User: What surface does this minibinder cover on its target, a DUF2007 domain-containing protein?

Target: MALKEKALRRLGEKLTAANIPFAAGGEWLRCQLGQFAVYHTFDIVVSSADAARADKVLTKLGMRQEQPAPDGVFRCHYHFDGADVTLLAADVALETSGSAVVLGTSIPLLTESAWDAVAQLLQ

Starting binder: MSMRELYRAKRAANERQQNLEDQLDQAGGDGRRRRRLQRELERVDAELDRLYDQLMAAAAAQQ

A model of the two together, with the target as the first chain:
């Protein structure tokens, strides 16, 4: 877990330094809420307007593999520092409730309703 | 440069970046070493920018 935490810290630092609003969703969010015990990917959500900038940040960090996605959603997978990260970009509000601190870096957490809205677009 | 060569160069740059980040974590309060490492990270970041642009251009040419 220490290696994955370093990857999450680097990701958060880079997105913050680029002034890209972002928040965590998916399985990792559910883990932070105590609903899941395990996660396979770290899901990061940005608005569609920020998709290209966020994609560049993550592409520079690691190996990129674009994923199939419904119209209106950008979805891409990245692997770096032993972590699997999924970037999701959609025209949604990034409503957050709190953050998780990972090695001193604050990772904003989507509200459950905000994540549900993103997840609905992926279906 | 071919897509294959670009990805190899990018992987090498990513490995160098990770190594430099690890060294920075280990530098503690050594200000001179930290400043040197940060300058090296800036150079690797610039290299990654160039490789990203080349990868995007190469991908577009294949369309």
């Amino acid at each position: 877990m220490a290696l994955k935490e370093k990857a999450l810290r680097r990701l958060g630092e880079k997105l913050t330094a680029a002034n890209i609003p972002f928040a965590a969703g998916g399985e990792w969010l559910r883990c932070q809420l105590g609903q899941f015990a395990v996660y396979h990917t770290f899901d990061i959500v940005v608005s569609s307007a920020d998709a290209a900038r966020a994609d560049k940040v993550l592409t520079k960090l690691g190996m990129r593999q674009e994923q199939p996605a419904p119209d209106g959603v950008f979805r891409c997978h990245y692997h770096f520092d032993g972590a699997d990260v999924t970037l999701l970009a959609a025209d949604v509000a990034l409503e957050t409730s709190g953050s998780a601190v990972v090695l001193g870096t604050s990772i904003p957490l989507l509200t459950e309703s905000a994540w549900d809205a993103v997840a609905q677009l992926l279906q | 440069m071919s897509m294959r060569e670009l990805y190899r160069a990018k992987r090498a740059a990513n490995e160098r970046q990770q190594n430099l980040e690890d060294q920075l974590d280990q530098a503690g309060g050594d200000g001179r070493r930290r400043r040197r490492l940060q300058r090296e990270l800036e150079r690797v970041d610039a290299e990654l920018d160039r490789l990203y642009d080349q990868l995007m251009a190469a991908a577009a040419a294949q369309q």

Model: It covers a largely helical, positively charged surface: target K6, R9, R10 and K14 in one stretch, K56, T59 and K60 in another, and loop residues G62 and D81. The binder meets it with two helices carrying several acidic side chains. All structures and binding changes here are computed, not measured. Each candidate is made from the best design so far, the template, and compared with it.

User: How does D45→N affect the favourability of binding?

Model: Predicted favourability drops sharply. Binder D45, in helix 2, forms a salt bridge with target K60. Asparagine has a similar size but no charge, and the model cannot place this candidate reliably, suggesting that the charge matters.

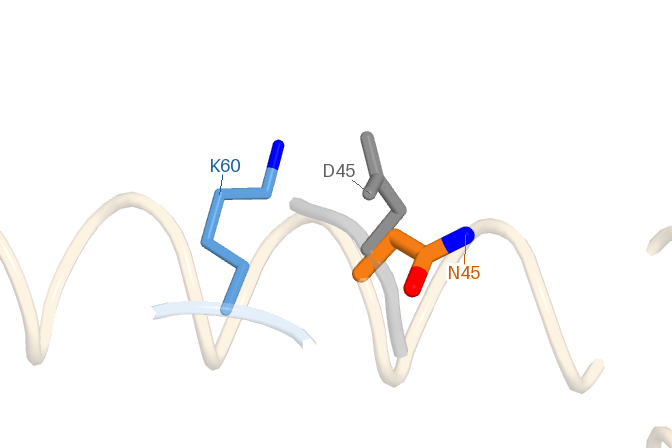
D45→N beside target K60, with the old side chain gray, the new one orange and target residues blue. Only one of the repeated predictions is pictured each time, with dashes for its possible hydrogen bonds; the text counts only contacts that most of the models share.

User: Would Q17→M + D49→W strengthen the grip?

Model: No, the predicted grip is far weaker. Binder Q17 hydrogen-bonds to target R10, and binder D49 pairs with target K56 and K60. With hydrophobic replacements, no dependable complex emerges, though neither mutation can be blamed individually.

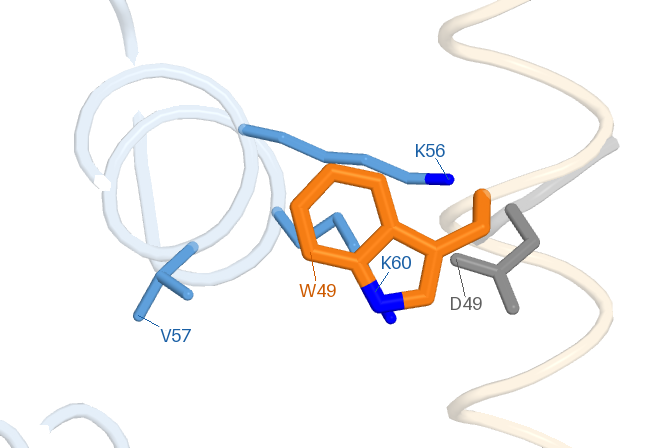
D49→W, overlaid on the template's pose, with target K56, V57 and K60.

User: Would ordering Q18→M + E21→K give me a better binder?

Model: No, a much worse one is predicted. In the template, Q18 hydrogen-bonds to target D81 and E21 pairs with target K14. The candidate's placement is uncertain. Lysine may be repelled by this basic surface, but its effect is not isolated.

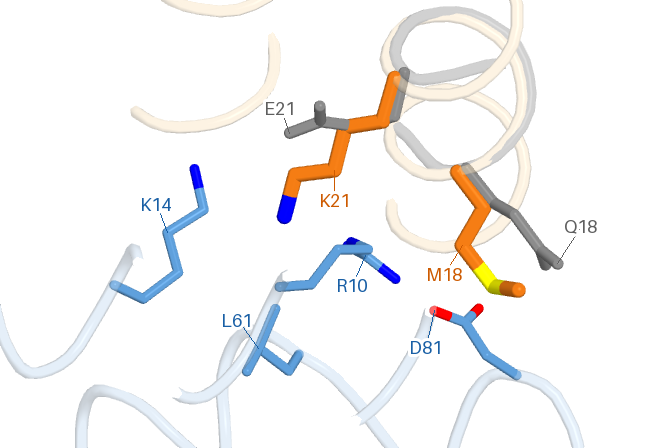
Q18→M + E21→K, overlaid on the template's pose, with target R10, K14, L61 and D81.

User: In the model, does E21→D tighten or loosen the complex?

Model: It tightens the modelled complex. The shorter acid trades its salt bridge to target K14 for one to R9 and rests against R10, which may seat the charge better. This candidate becomes the template.

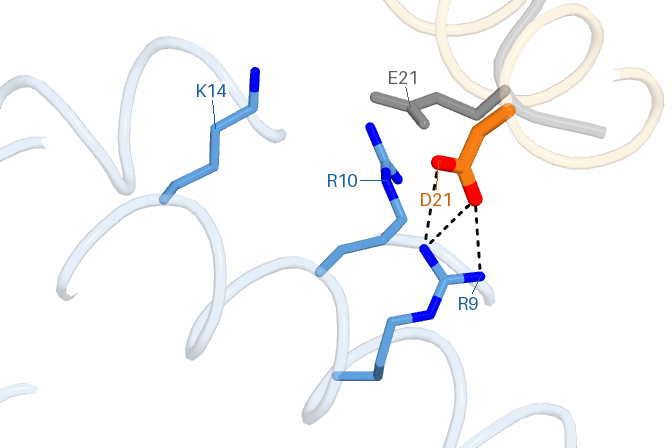
E21→D with target R9, R10 and K14.

User: Does binding survive N14→L intact?

Model: Yes, predicted binding is about the same. Binder N14's hydrogen bond to the target K60 backbone gives way to leucine packing against L61, G62 and M63. Binder Q17 takes up a bond to that backbone, and binder K10 reaches target M63. Gains and losses seem to cancel, and the template keeps N14.

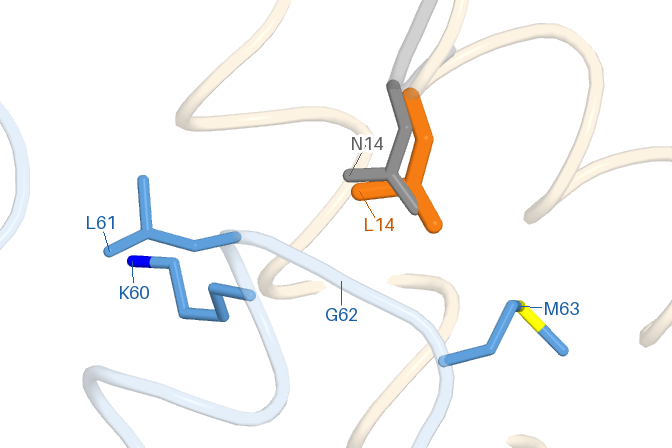
N14→L with target K60, L61, G62 and M63.

User: What does D25→E do to the favourability of binding?

Model: It goes down in the prediction. In this template, D25 forms salt bridges with target K6 and R9, whereas glutamate only grazes them. The charge is unchanged, so the extra methylene probably misplaces it.

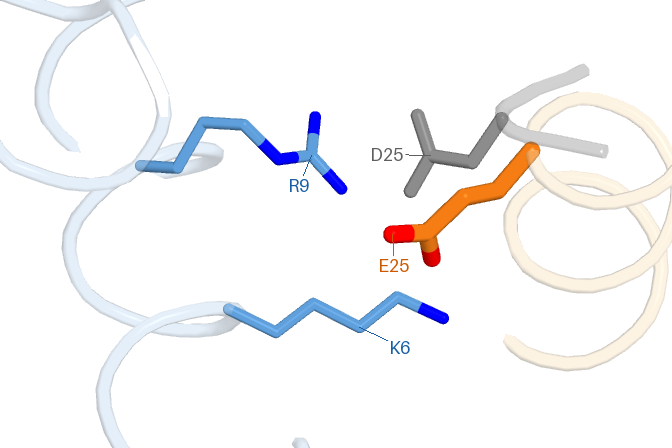
D25→E with target K6 and R9.

User: Would D45→A strengthen the hold on the target?

Model: No, it greatly weakens the predicted hold. Alanine cannot form the salt bridge to target K60, and the binder finds no convincing position. As with asparagine, the missing charge is the likely cause.

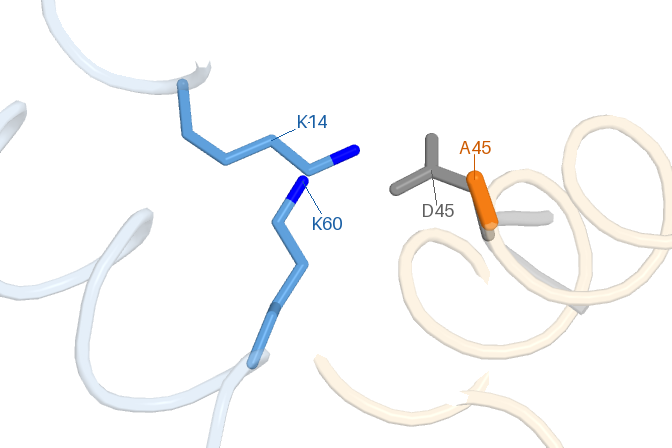
D45→A with target K14 and K60.

User: Would Y52→F be a better binder to order?

Model: No, it is predicted to be far worse. Phenylalanine lacks tyrosine's hydroxyl but still lies against target K56 and T59, and binder Q17 and D21 even gain interactions with target R10. These contacts do not explain the drop.

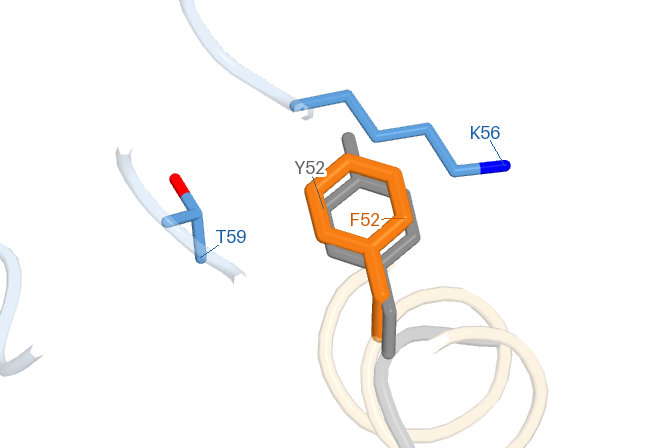
Y52→F with target K56 and T59.

User: Does Q18→A make the modelled complex tighter or looser?

Model: The modelled complex tightens. Binder Q18's contacts with target D81 disappear, and the backbone of A18 hydrogen-bonds to target K6, which loses its salt bridge to binder D25. A smaller side chain may let the helix settle more comfortably. A18 joins D21 in the template.

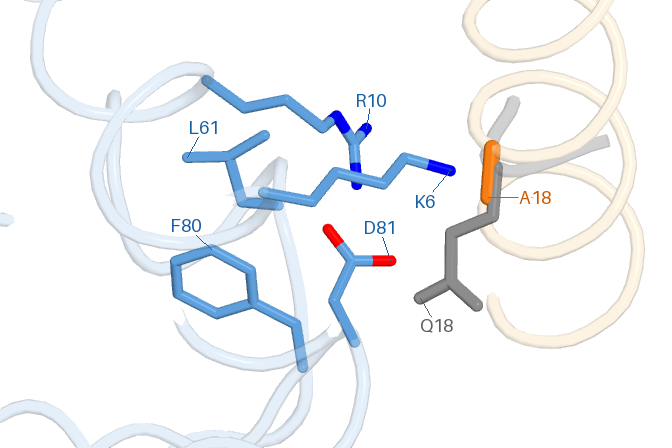
Q18→A with target K6, R10, L61, F80 and D81.

User: Does binding come through K10→F intact?

Model: No, predicted binding weakens. Binder K10 hydrogen-bonds to the target backbone at T59 and G62. The ring cannot do that and instead leans on T59 and K60, while binder R11 gains contact with target M63. In this template, the packing apparently falls short of replacing those bonds.

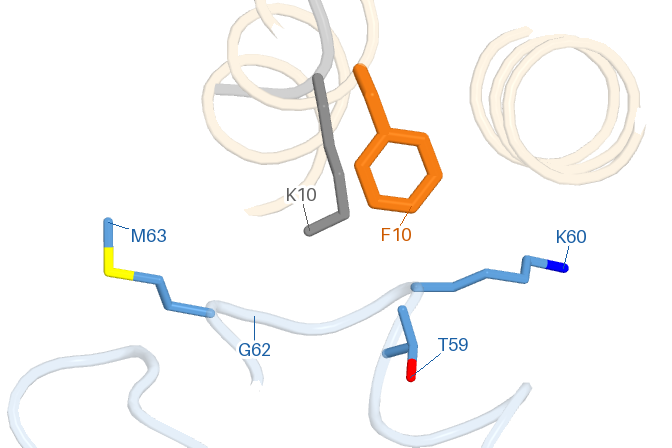
K10→F with target T59, K60, G62 and M63.

User: How does N14→Q + D22→T change the favourability of binding?

Model: Computed favourability falls. Binder Q14 extends backbone hydrogen bonding from target K60 to T59 and G62 as well, while T22 replaces a salt bridge to target K6 with a hydrogen bond. Either mutation could be responsible.

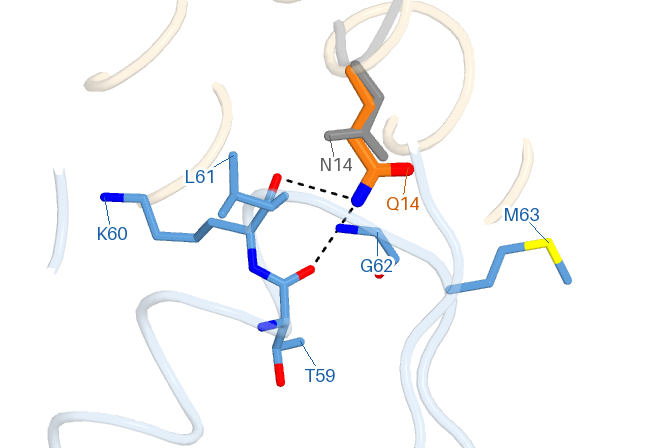
N14→Q with target T59, K60, L61, G62 and M63.

User: With A18 in place, would D25→E strengthen the grip?

Model: No, the predicted grip weakens. The binder's acid leaves target R9 and approaches target E13, a like charge. Neighbouring salt bridges rearrange, and binder A18 loses its bond to target K6. Again, glutamate seems too long here.

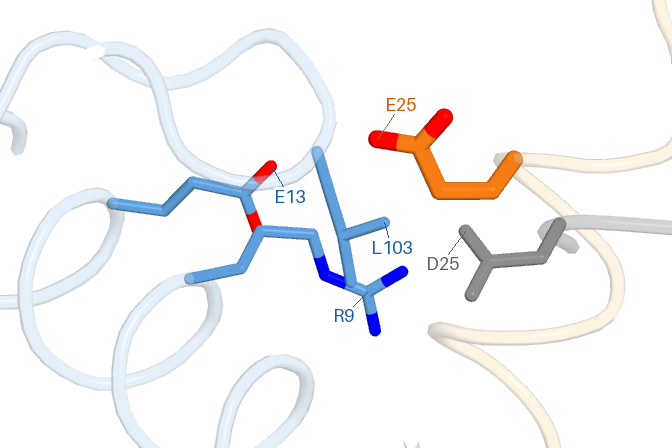
D25→E with target R9, E13 and L103.

User: Would ordering A9→R get me a better binder?

Model: No, an equivalent one is expected. Neither side chain at binder position 9 makes lasting contact with the target, which probably explains the tolerance. The template keeps A9.

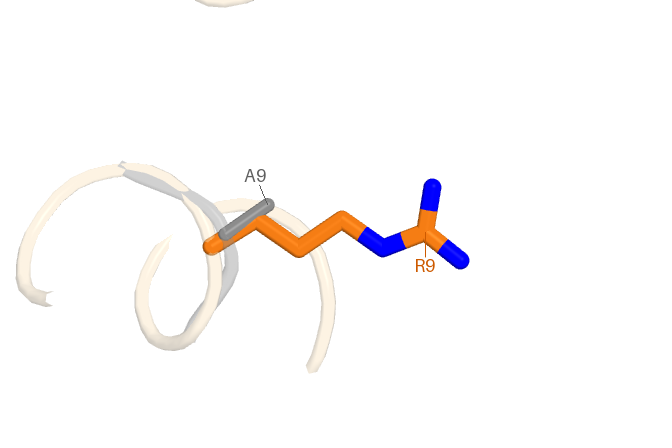
A9→R, with no target residue near enough to draw.

User: Does N14→Q alone tighten or loosen the complex?

Model: It loosens the modelled complex greatly. Glutamine adds hydrogen bonds and packing along target T59 to G62, but binder A18 loses its bond to target K6, and binder D21 its salt bridge to target R9. The local gain may come at the expense of the fit further along the helix.

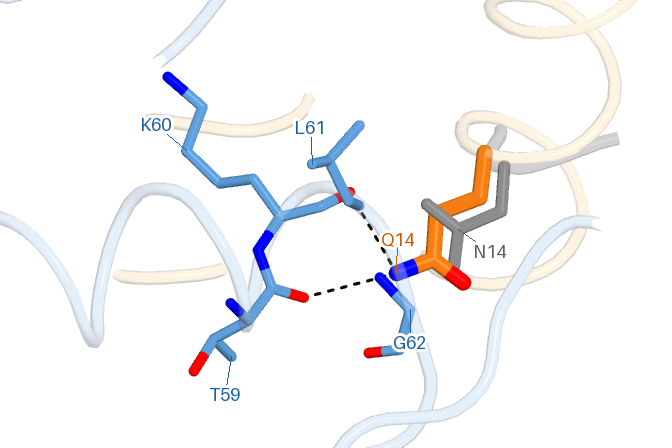
N14→Q with target T59, K60, L61 and G62.

User: Does binding withstand L48→E?

Model: No, predicted binding weakens severely. Binder L48 rests against target K60, and with glutamate there is no trustworthy arrangement. An acid might seem suited to lysine, but lysine also has a long nonpolar stem, which leucine probably supports.

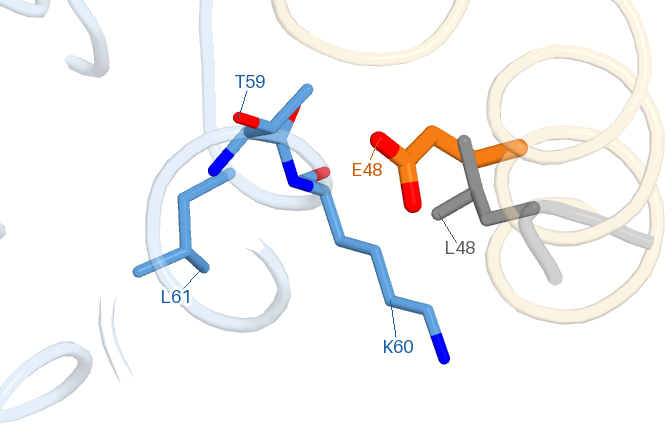
L48→E with target T59, K60 and L61.

User: How does D45→N affect favourability in the current template?

Model: Predicted favourability again falls steeply. Without the acid that pairs with target K60, the binding geometry is uncertain. Binder D21 and A18 evidently do not compensate.

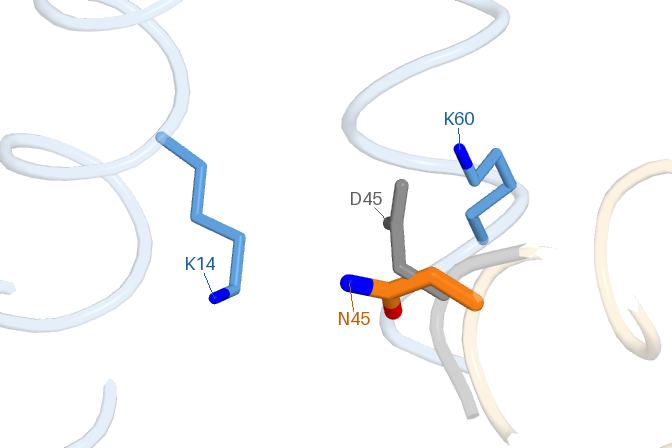
D45→N with target K14 and K60.

User: Would L48→F give a firmer grip?

Model: No, a far weaker one is predicted. Leucine's packing against target K60 gives way to a complex the model cannot settle on. Since both an acid and a hydrophobic ring fare badly, leucine's shape probably matters.

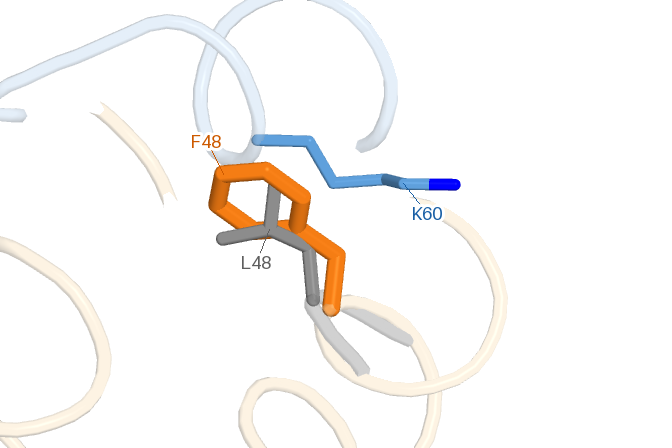
L48→F with target K60.

User: Would ordering K10→F + N14→Q give me a better binder?

Model: Yes, a better one is predicted, although each mutation alone does harm. Binder F10 lies against target T59 and K60, and binder R11 against target M63. Binder Q14 contacts target L61 and hydrogen-bonds to the backbone of T59 and G62, previously the partners of binder K10. Glutamine plausibly replaces the bonds that phenylalanine gives up, with no lysine competing for them. Both mutations enter the template.

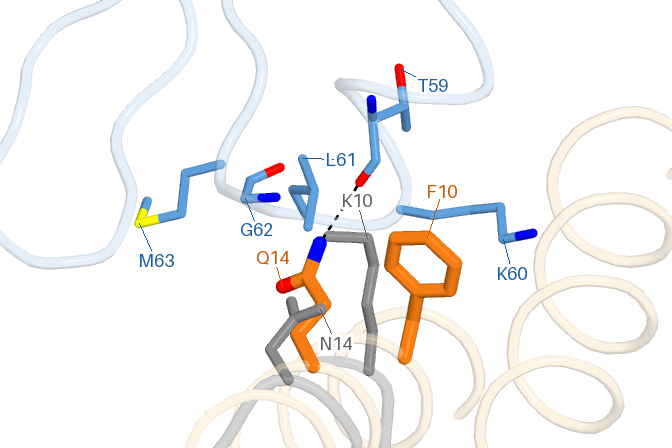
K10→F + N14→Q with target T59, K60, L61, G62 and M63.

User: In the model, does Y52→W tighten or loosen the complex?

Model: It loosens the modelled complex. Tryptophan keeps contact with target T59 but loses K56, and binder F10 comes away from target K60. The larger ring appears to fit less well.

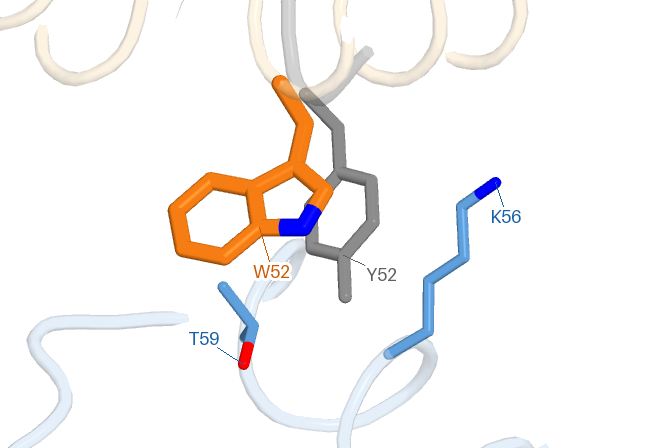
Y52→W with target K56 and T59.

User: Which design comes out best overall?

Model: The one carrying K10→F + N14→Q + Q18→A + E21→D. It is predicted to bind far better than the starting binder, with a confidently modelled interface.

Final binder: MSMRELYRAFRAAQERQANLDDQLDQAGGDGRRRRRLQRELERVDAELDRLYDQLMAAAAAQQ

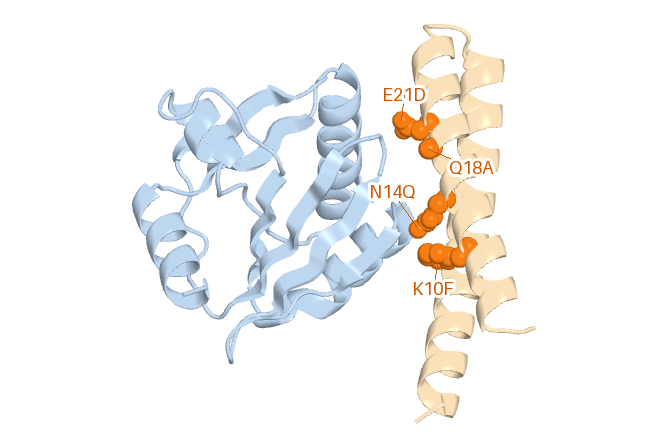
The final complex, with the target pale blue, the binder pale orange and side chains that differ from the start as orange spheres.

User: What does this target want from a binder?

Model: The predictions favour well-placed acids facing its basic residues. On binder helix 1, D21 and D25 pair with target R9 and do better than glutamates, while D22 pairs with target K6 and Q17 hydrogen-bonds to target R10. Alanine is preferred to glutamine at binder position 18. Binder F10 and Q14 are favoured as a pair, supplying packing and backbone hydrogen bonds around target T59 to G62.

On binder helix 2, the predictions favour an acid at 45 and leucine at 48 against target K60, and tyrosine at 52 against target K56 and T59. Binder D49 bridges both lysines, though, like Q17 and D22, it is never mutated alone. The changes to avoid are neutralising D45, lengthening D25, putting an acid or ring at 48, swapping Y52 for another aromatic, and introducing F10 or Q14 without its partner.